Minibinder designs against an Aphanomyces FYVE-type domain-containing protein

The starting design was a 93-residue minibinder modelled against a FYVE-type domain-containing protein from Aphanomyces. All structures were predicted, and every outcome came from comparing computed interfaces rather than from measurement.

Target sequence: MTGCDVTRWSRGSRCKECNCEFNILVRRHICRRCGFSYCFEHSTRRIALPSQGYKDPVRVCDDCFEWASKQFHLGEDDIYSGGE

Starting design: GPPLIFRPAKSKEDFVIFIIKIFFTYTYIPDENSYLLYMNAKKLGLSRKEAKKIASKYFKKNGLSKKDLKLANIMIDNIMSEDVLEDYKYLFQ

The binder's T27, Y28 and I29 ran alongside the target loop at N23 and I24, while L71, I74, M75 and N78 of helix 4 met target I24 and L25. Binder D31 formed a salt bridge with target R28. Helix 5 set D83, E86 and D87 against target R27, R32, R46 and R59, and Y90 and L91 against the patch around target W9 and I30. Each design below was made from, and compared with, the best one so far, called the template. All substitutions are in the binder.

1. E32K+N78D+D87N was predicted to bind worse, and the complex could not be placed reliably. Binder D87 had formed salt bridges with target R27 and R32, N78 had hydrogen-bonded to the target L25 backbone, and E32 had no steady partner. Removing an acid beside arginines was a plausible cause, though not an isolated one.

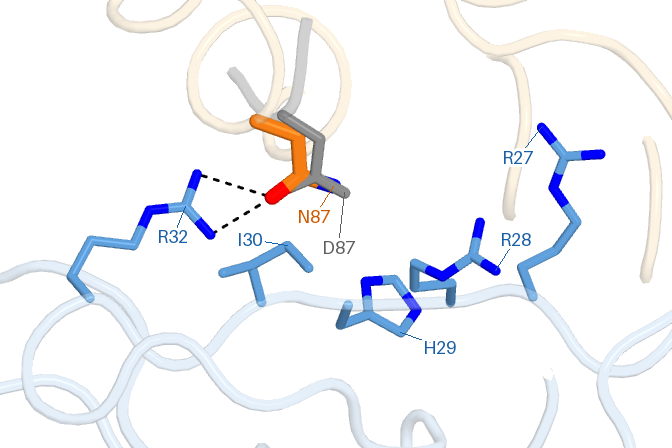
D87N near target R27 and R32, with the old side chain gray, the new one orange and target residues blue. Here and below, any dashes link polar atoms that lie close in one sampled model; the discussion ignores those that don't recur across predictions.

2. V84P+E86L+Y90I was expected to be a weaker binder, with no dependable binding mode. Binder V84 had rested on target R27, E86 had paired with target R46, and Y90 had covered target W9, I30 and R32. Proline may have distorted helix 5, and isoleucine offered less surface than the aromatic ring.

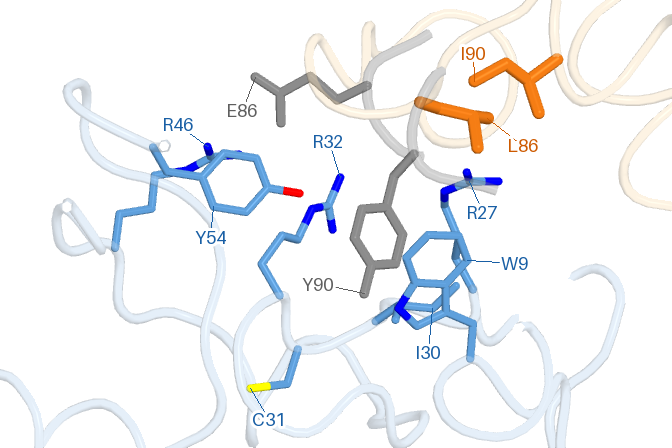
Y90I and E86L laid onto the template's pose, near target W9, I30, R32 and R46.

3. I29F+P30I+E86D was inferior by the score, and its placement was uncertain. Binder I29 had touched target I24, P30 had no lasting contact, and E86 had engaged target R32 and R46. Aspartate kept the charge, so its shorter reach or the reshaped loop may have been responsible.

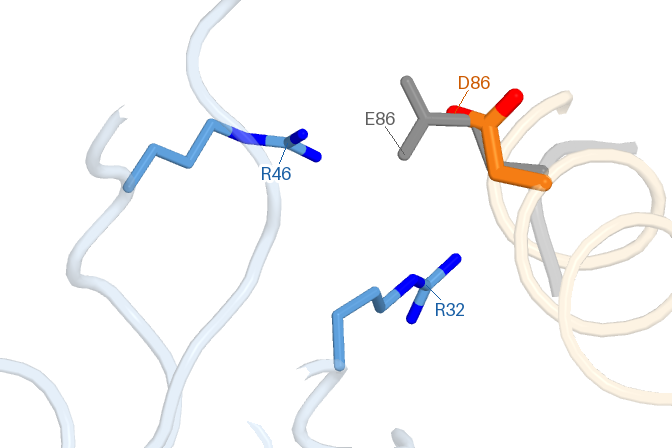
E86D beside target R32 and R46.

4. D83K+L91M was predicted to be damaging and left the pose unresolved. Binder D83 had bridged target R46 and R59, where a lysine would probably be repelled. That seemed a likelier cause than the mild exchange at binder L91, which had lain against target I30.

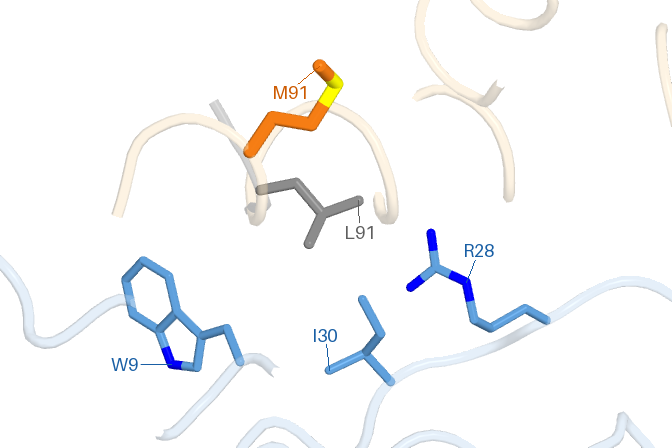
L91M laid onto the template's pose, near target W9, R28 and I30.

5. D31Y+D83Q+L91E was predicted to bind worse, again without a trustworthy pose. It removed the binder acids that had paired with target R28, R46 and R59, and put a charge where leucine had met the nonpolar target I30. Any of these could have hurt.

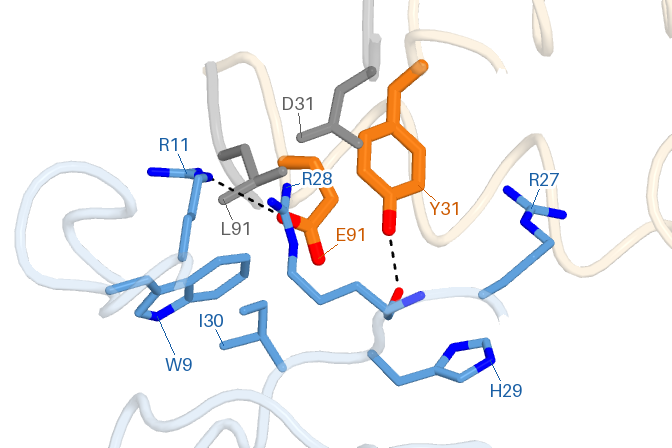
L91E and D31Y near target W9, R28 and I30.

6. Y26I+D31E+V84Q was expected to be a weaker binder, and no clear docking emerged. Binder Y26 had only grazed target I24, D31 had paired with target R28, and V84 had leaned on target R27. Glutamate preserved the charge, which cast more suspicion on the other substitutions.

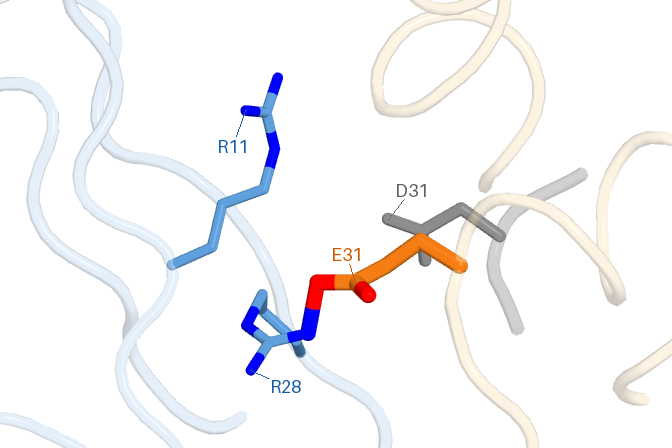
D31E beside target R11 and R28.

7. S34W+M75F was predicted to bind better and became the template. Binder S34 had scarcely reached target R27, whereas W34 lay against both R27 and I24 of the target. F75 kept methionine's contact with target I24. Binder D87 gained a salt bridge to target R59 and Y88 met target R27, although Y90 left target I30 and R32. Fuller aromatic cover of target I24 probably helped, but neither substitution was tried alone.

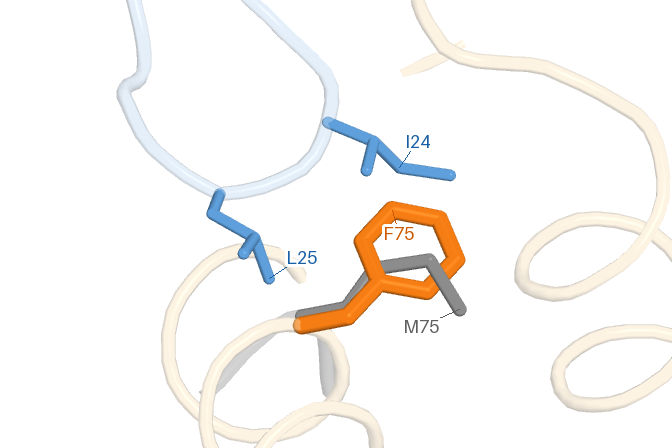
M75F beside target I24 and L25.

8. F15L+D31E was predicted to be tolerated, scoring about level with the template, and was not kept. Binder position 15 stayed away from the interface. The longer E31 reached target R11 as well as R28, but binder Y90 lost target R11 and E86 lost its backbone hydrogen bond to target R32. The gain and losses may have cancelled.

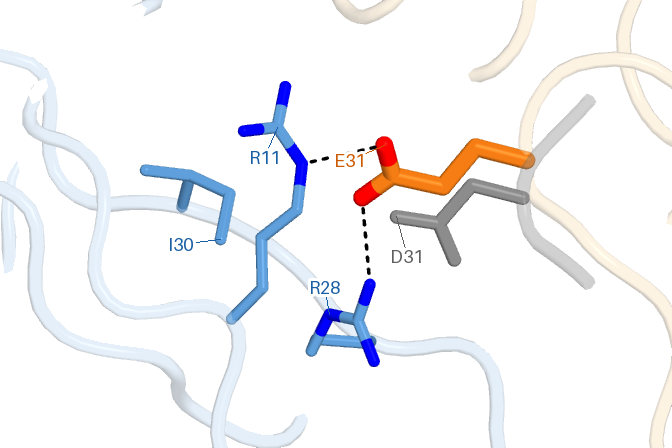
D31E near target R11, R28 and I30.

9. L4I+T27G+K89G was inferior by the score. Binder positions 4 and 89 had no steady target contact before or after, and G27 retained the backbone hydrogen bond to target I24. Binder D87 lost its backbone bond to target R32, while new bonds formed elsewhere. The contacts did not explain the result, though glycines may have loosened the loop and helix 5.

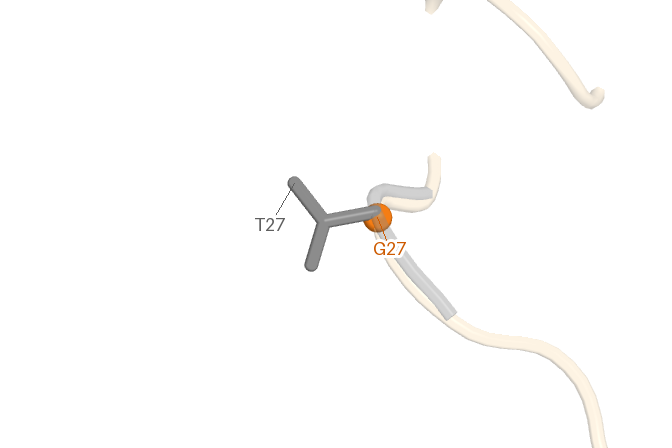
T27G, with no target residue close enough to be drawn.

10. E32V+F75Y was predicted to be damaging, and the pose became unreliable. Binder E32 had only brushed target R11, while F75 had sat against target I24. A hydroxyl may have suited that nonpolar contact poorly, or losing an acid near the arginine may have mattered.

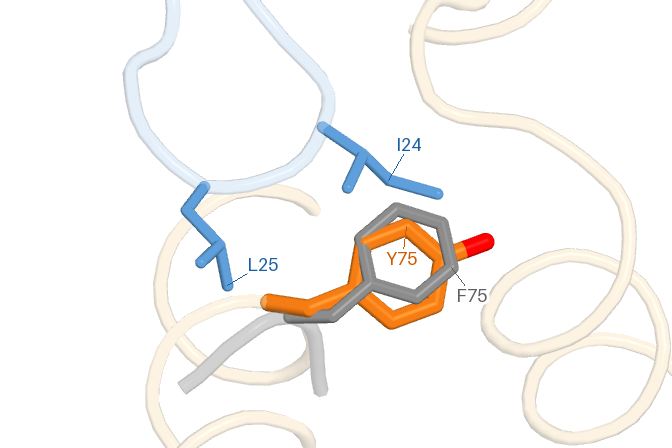
F75Y beside target I24 and L25.

11. F75M+D83N+Y90R was predicted to bind far worse, with no settled pose. It withdrew the ring from target I24 and neutralized the partner of target R46 and R59. Binder Y90 had by then been lying against target V6, W9 and R11, so arginine there probably also brought like charges together.

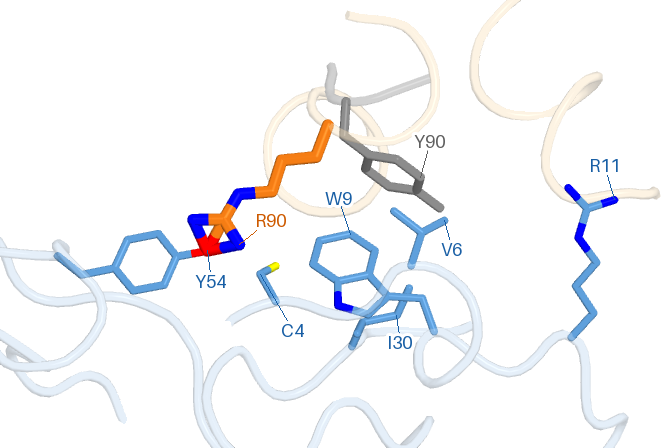
Y90R near target V6, W9 and R11.

12. D31E+L71K+E86R was expected to be a stronger binder and became the template. Binder E31 added target R11 and W9 to the existing R28 contact, and K71 touched target L25 as leucine had. R86 gave up the backbone bond to target R32 and lay against target R46 despite their like charges. Binder D87 now paired with that arginine, perhaps offsetting the repulsion, and L91 reached target V6 as Y90 left that patch. D31E had brought no net gain in design 8, so the benefit may have depended on its companions.

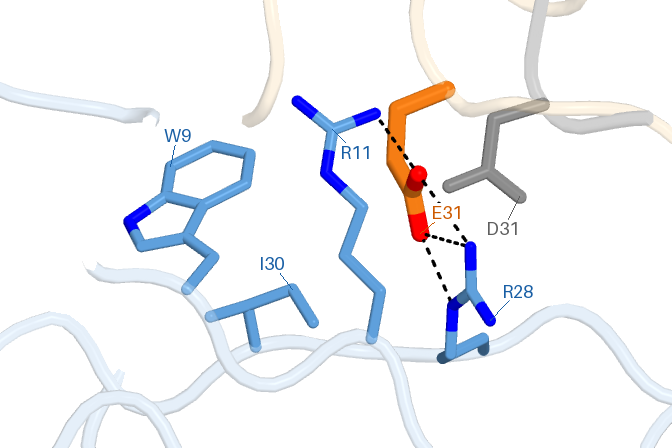
D31E near target W9, R11 and R28.

13. V16I+F24L+I29L was predicted to be advantageous and was carried forward. Binder positions 16 and 24 had no steady target contact in either form, and L29 touched target I24 more lightly than isoleucine had. Binder F23 gained target L25 and F92 gained target W9, while Y28 lost target N23. The benefit was probably indirect, perhaps from repacking within the binder.

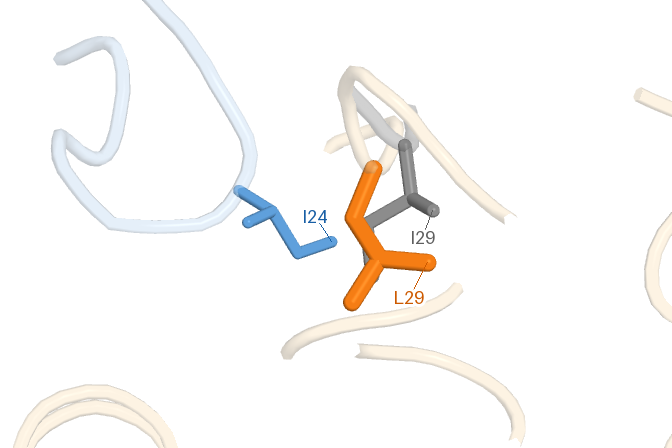
I29L beside target I24.

14. L29F+Y88V+L91R was expected to be a far weaker binder and could not be docked with confidence. Binder Y88 had rested on and hydrogen-bonded to target R27, and valine lacked both its ring and its hydroxyl. Arginine replaced a leucine lying against the largely nonpolar target C4, V6 and W9. Phenylalanine at binder position 29, near target I24, had also featured in design 3.

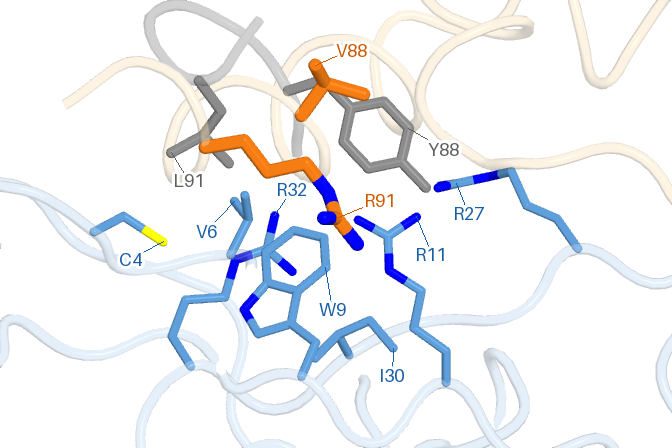
L91R and Y88V laid onto the template's pose, near target V6, W9 and R27.

15. R86L+D87H was far inferior by the score, with an ill-defined pose. Binder D87 had held target R27, R46 and R59 through salt bridges and target R32 through a backbone bond, while R86 had lain against target R46. Losing that central acid was the likeliest cause, consistent with design 1.

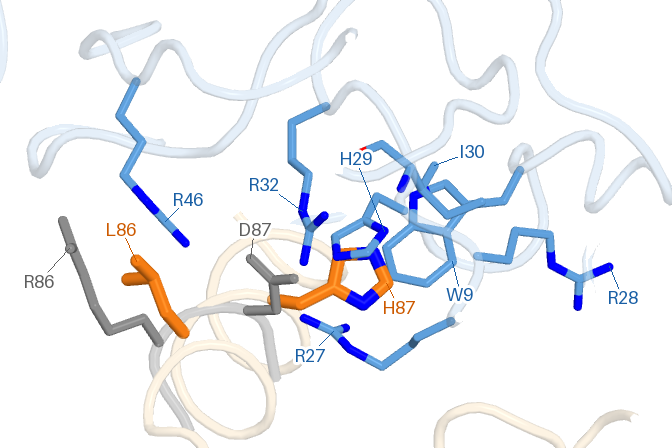
D87H and R86L laid onto the template's pose, near target R27, R32 and R46.

16. Y26L+D83L+R86Q was predicted to bind far worse, and its position on the target was uncertain. Binder Y26 had been marginal to target I24, and R86 had touched target R46. Leucine could not replace the salt bridges from binder D83 to target R46 and R59, which probably mattered most.

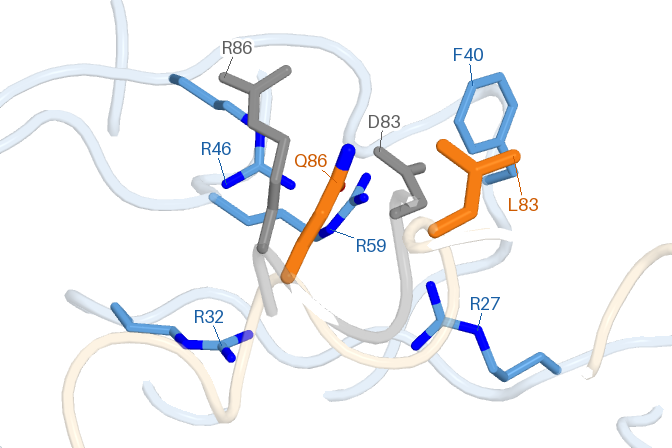
D83L and R86Q laid onto the template's pose, near target R32, R46 and R59.

17. N33H+A72I+L91A was predicted to bind better and became the template. Binder positions 33 and 72 made no steady target contact before or after. A91 kept target W9 but gave up C4 and V6, while binder L29 and W34 closed on target I24 and Y28 regained target N23. A small shift in seating may have helped, with no single substitution identifiable as the cause.

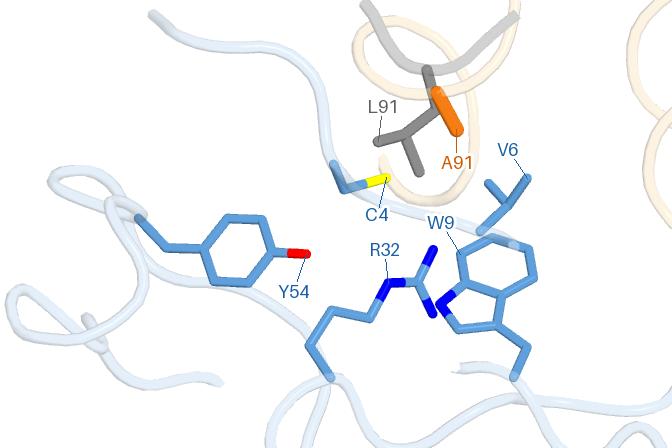
L91A near target C4, V6 and W9.

Design 17 was the best overall, predicted to bind far better than the start and with a confidently modelled interface. It carried V16I+F24L+I29L+D31E+N33H+S34W+L71K+A72I+M75F+E86R+L91A.

Final design: GPPLIFRPAKSKEDFIIFIIKIFLTYTYLPEEHWYLLYMNAKKLGLSRKEAKKIASKYFKKNGLSKKDLKKINIFIDNIMSEDVLRDYKYAFQ

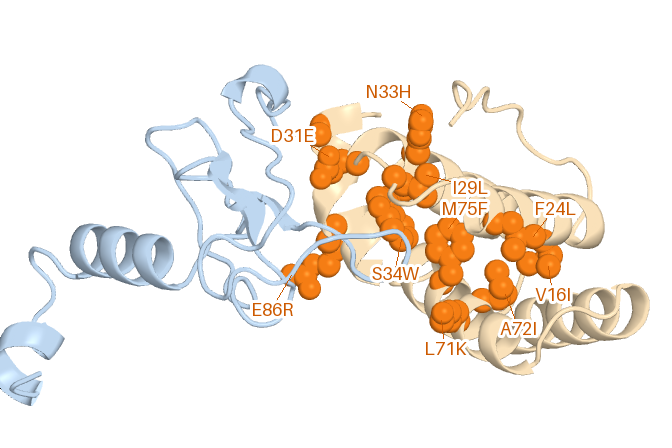
The final complex, with the target pale blue, the binder pale orange and side chains that differ from the start as orange spheres.

The predictions favored acids facing the target's arginines: binder D83 and D87 against target R27, R46 and R59, and E31 against target R11 and R28. Every design that replaced D83 or D87 was predicted to bind worse, although each carried other substitutions too. Binder position 86 did not need an acid and accepted arginine.

They also favored nonpolar cover for target I24 and L25, supplied by binder F23, L29, W34, I74 and F75, with T27 and N78 hydrogen-bonding to that loop's backbone. Binder V84, W34 and Y88 covered target R27, while Y88, A91 and F92 met target W9, so position 91 could be small. Best avoided, on the evidence of combined substitutions only, were the loss of binder D83 or D87, a charge at 91, phenylalanine at 29, tyrosine at 75, replacement of Y88 or Y90, and proline or glycine in helix 5.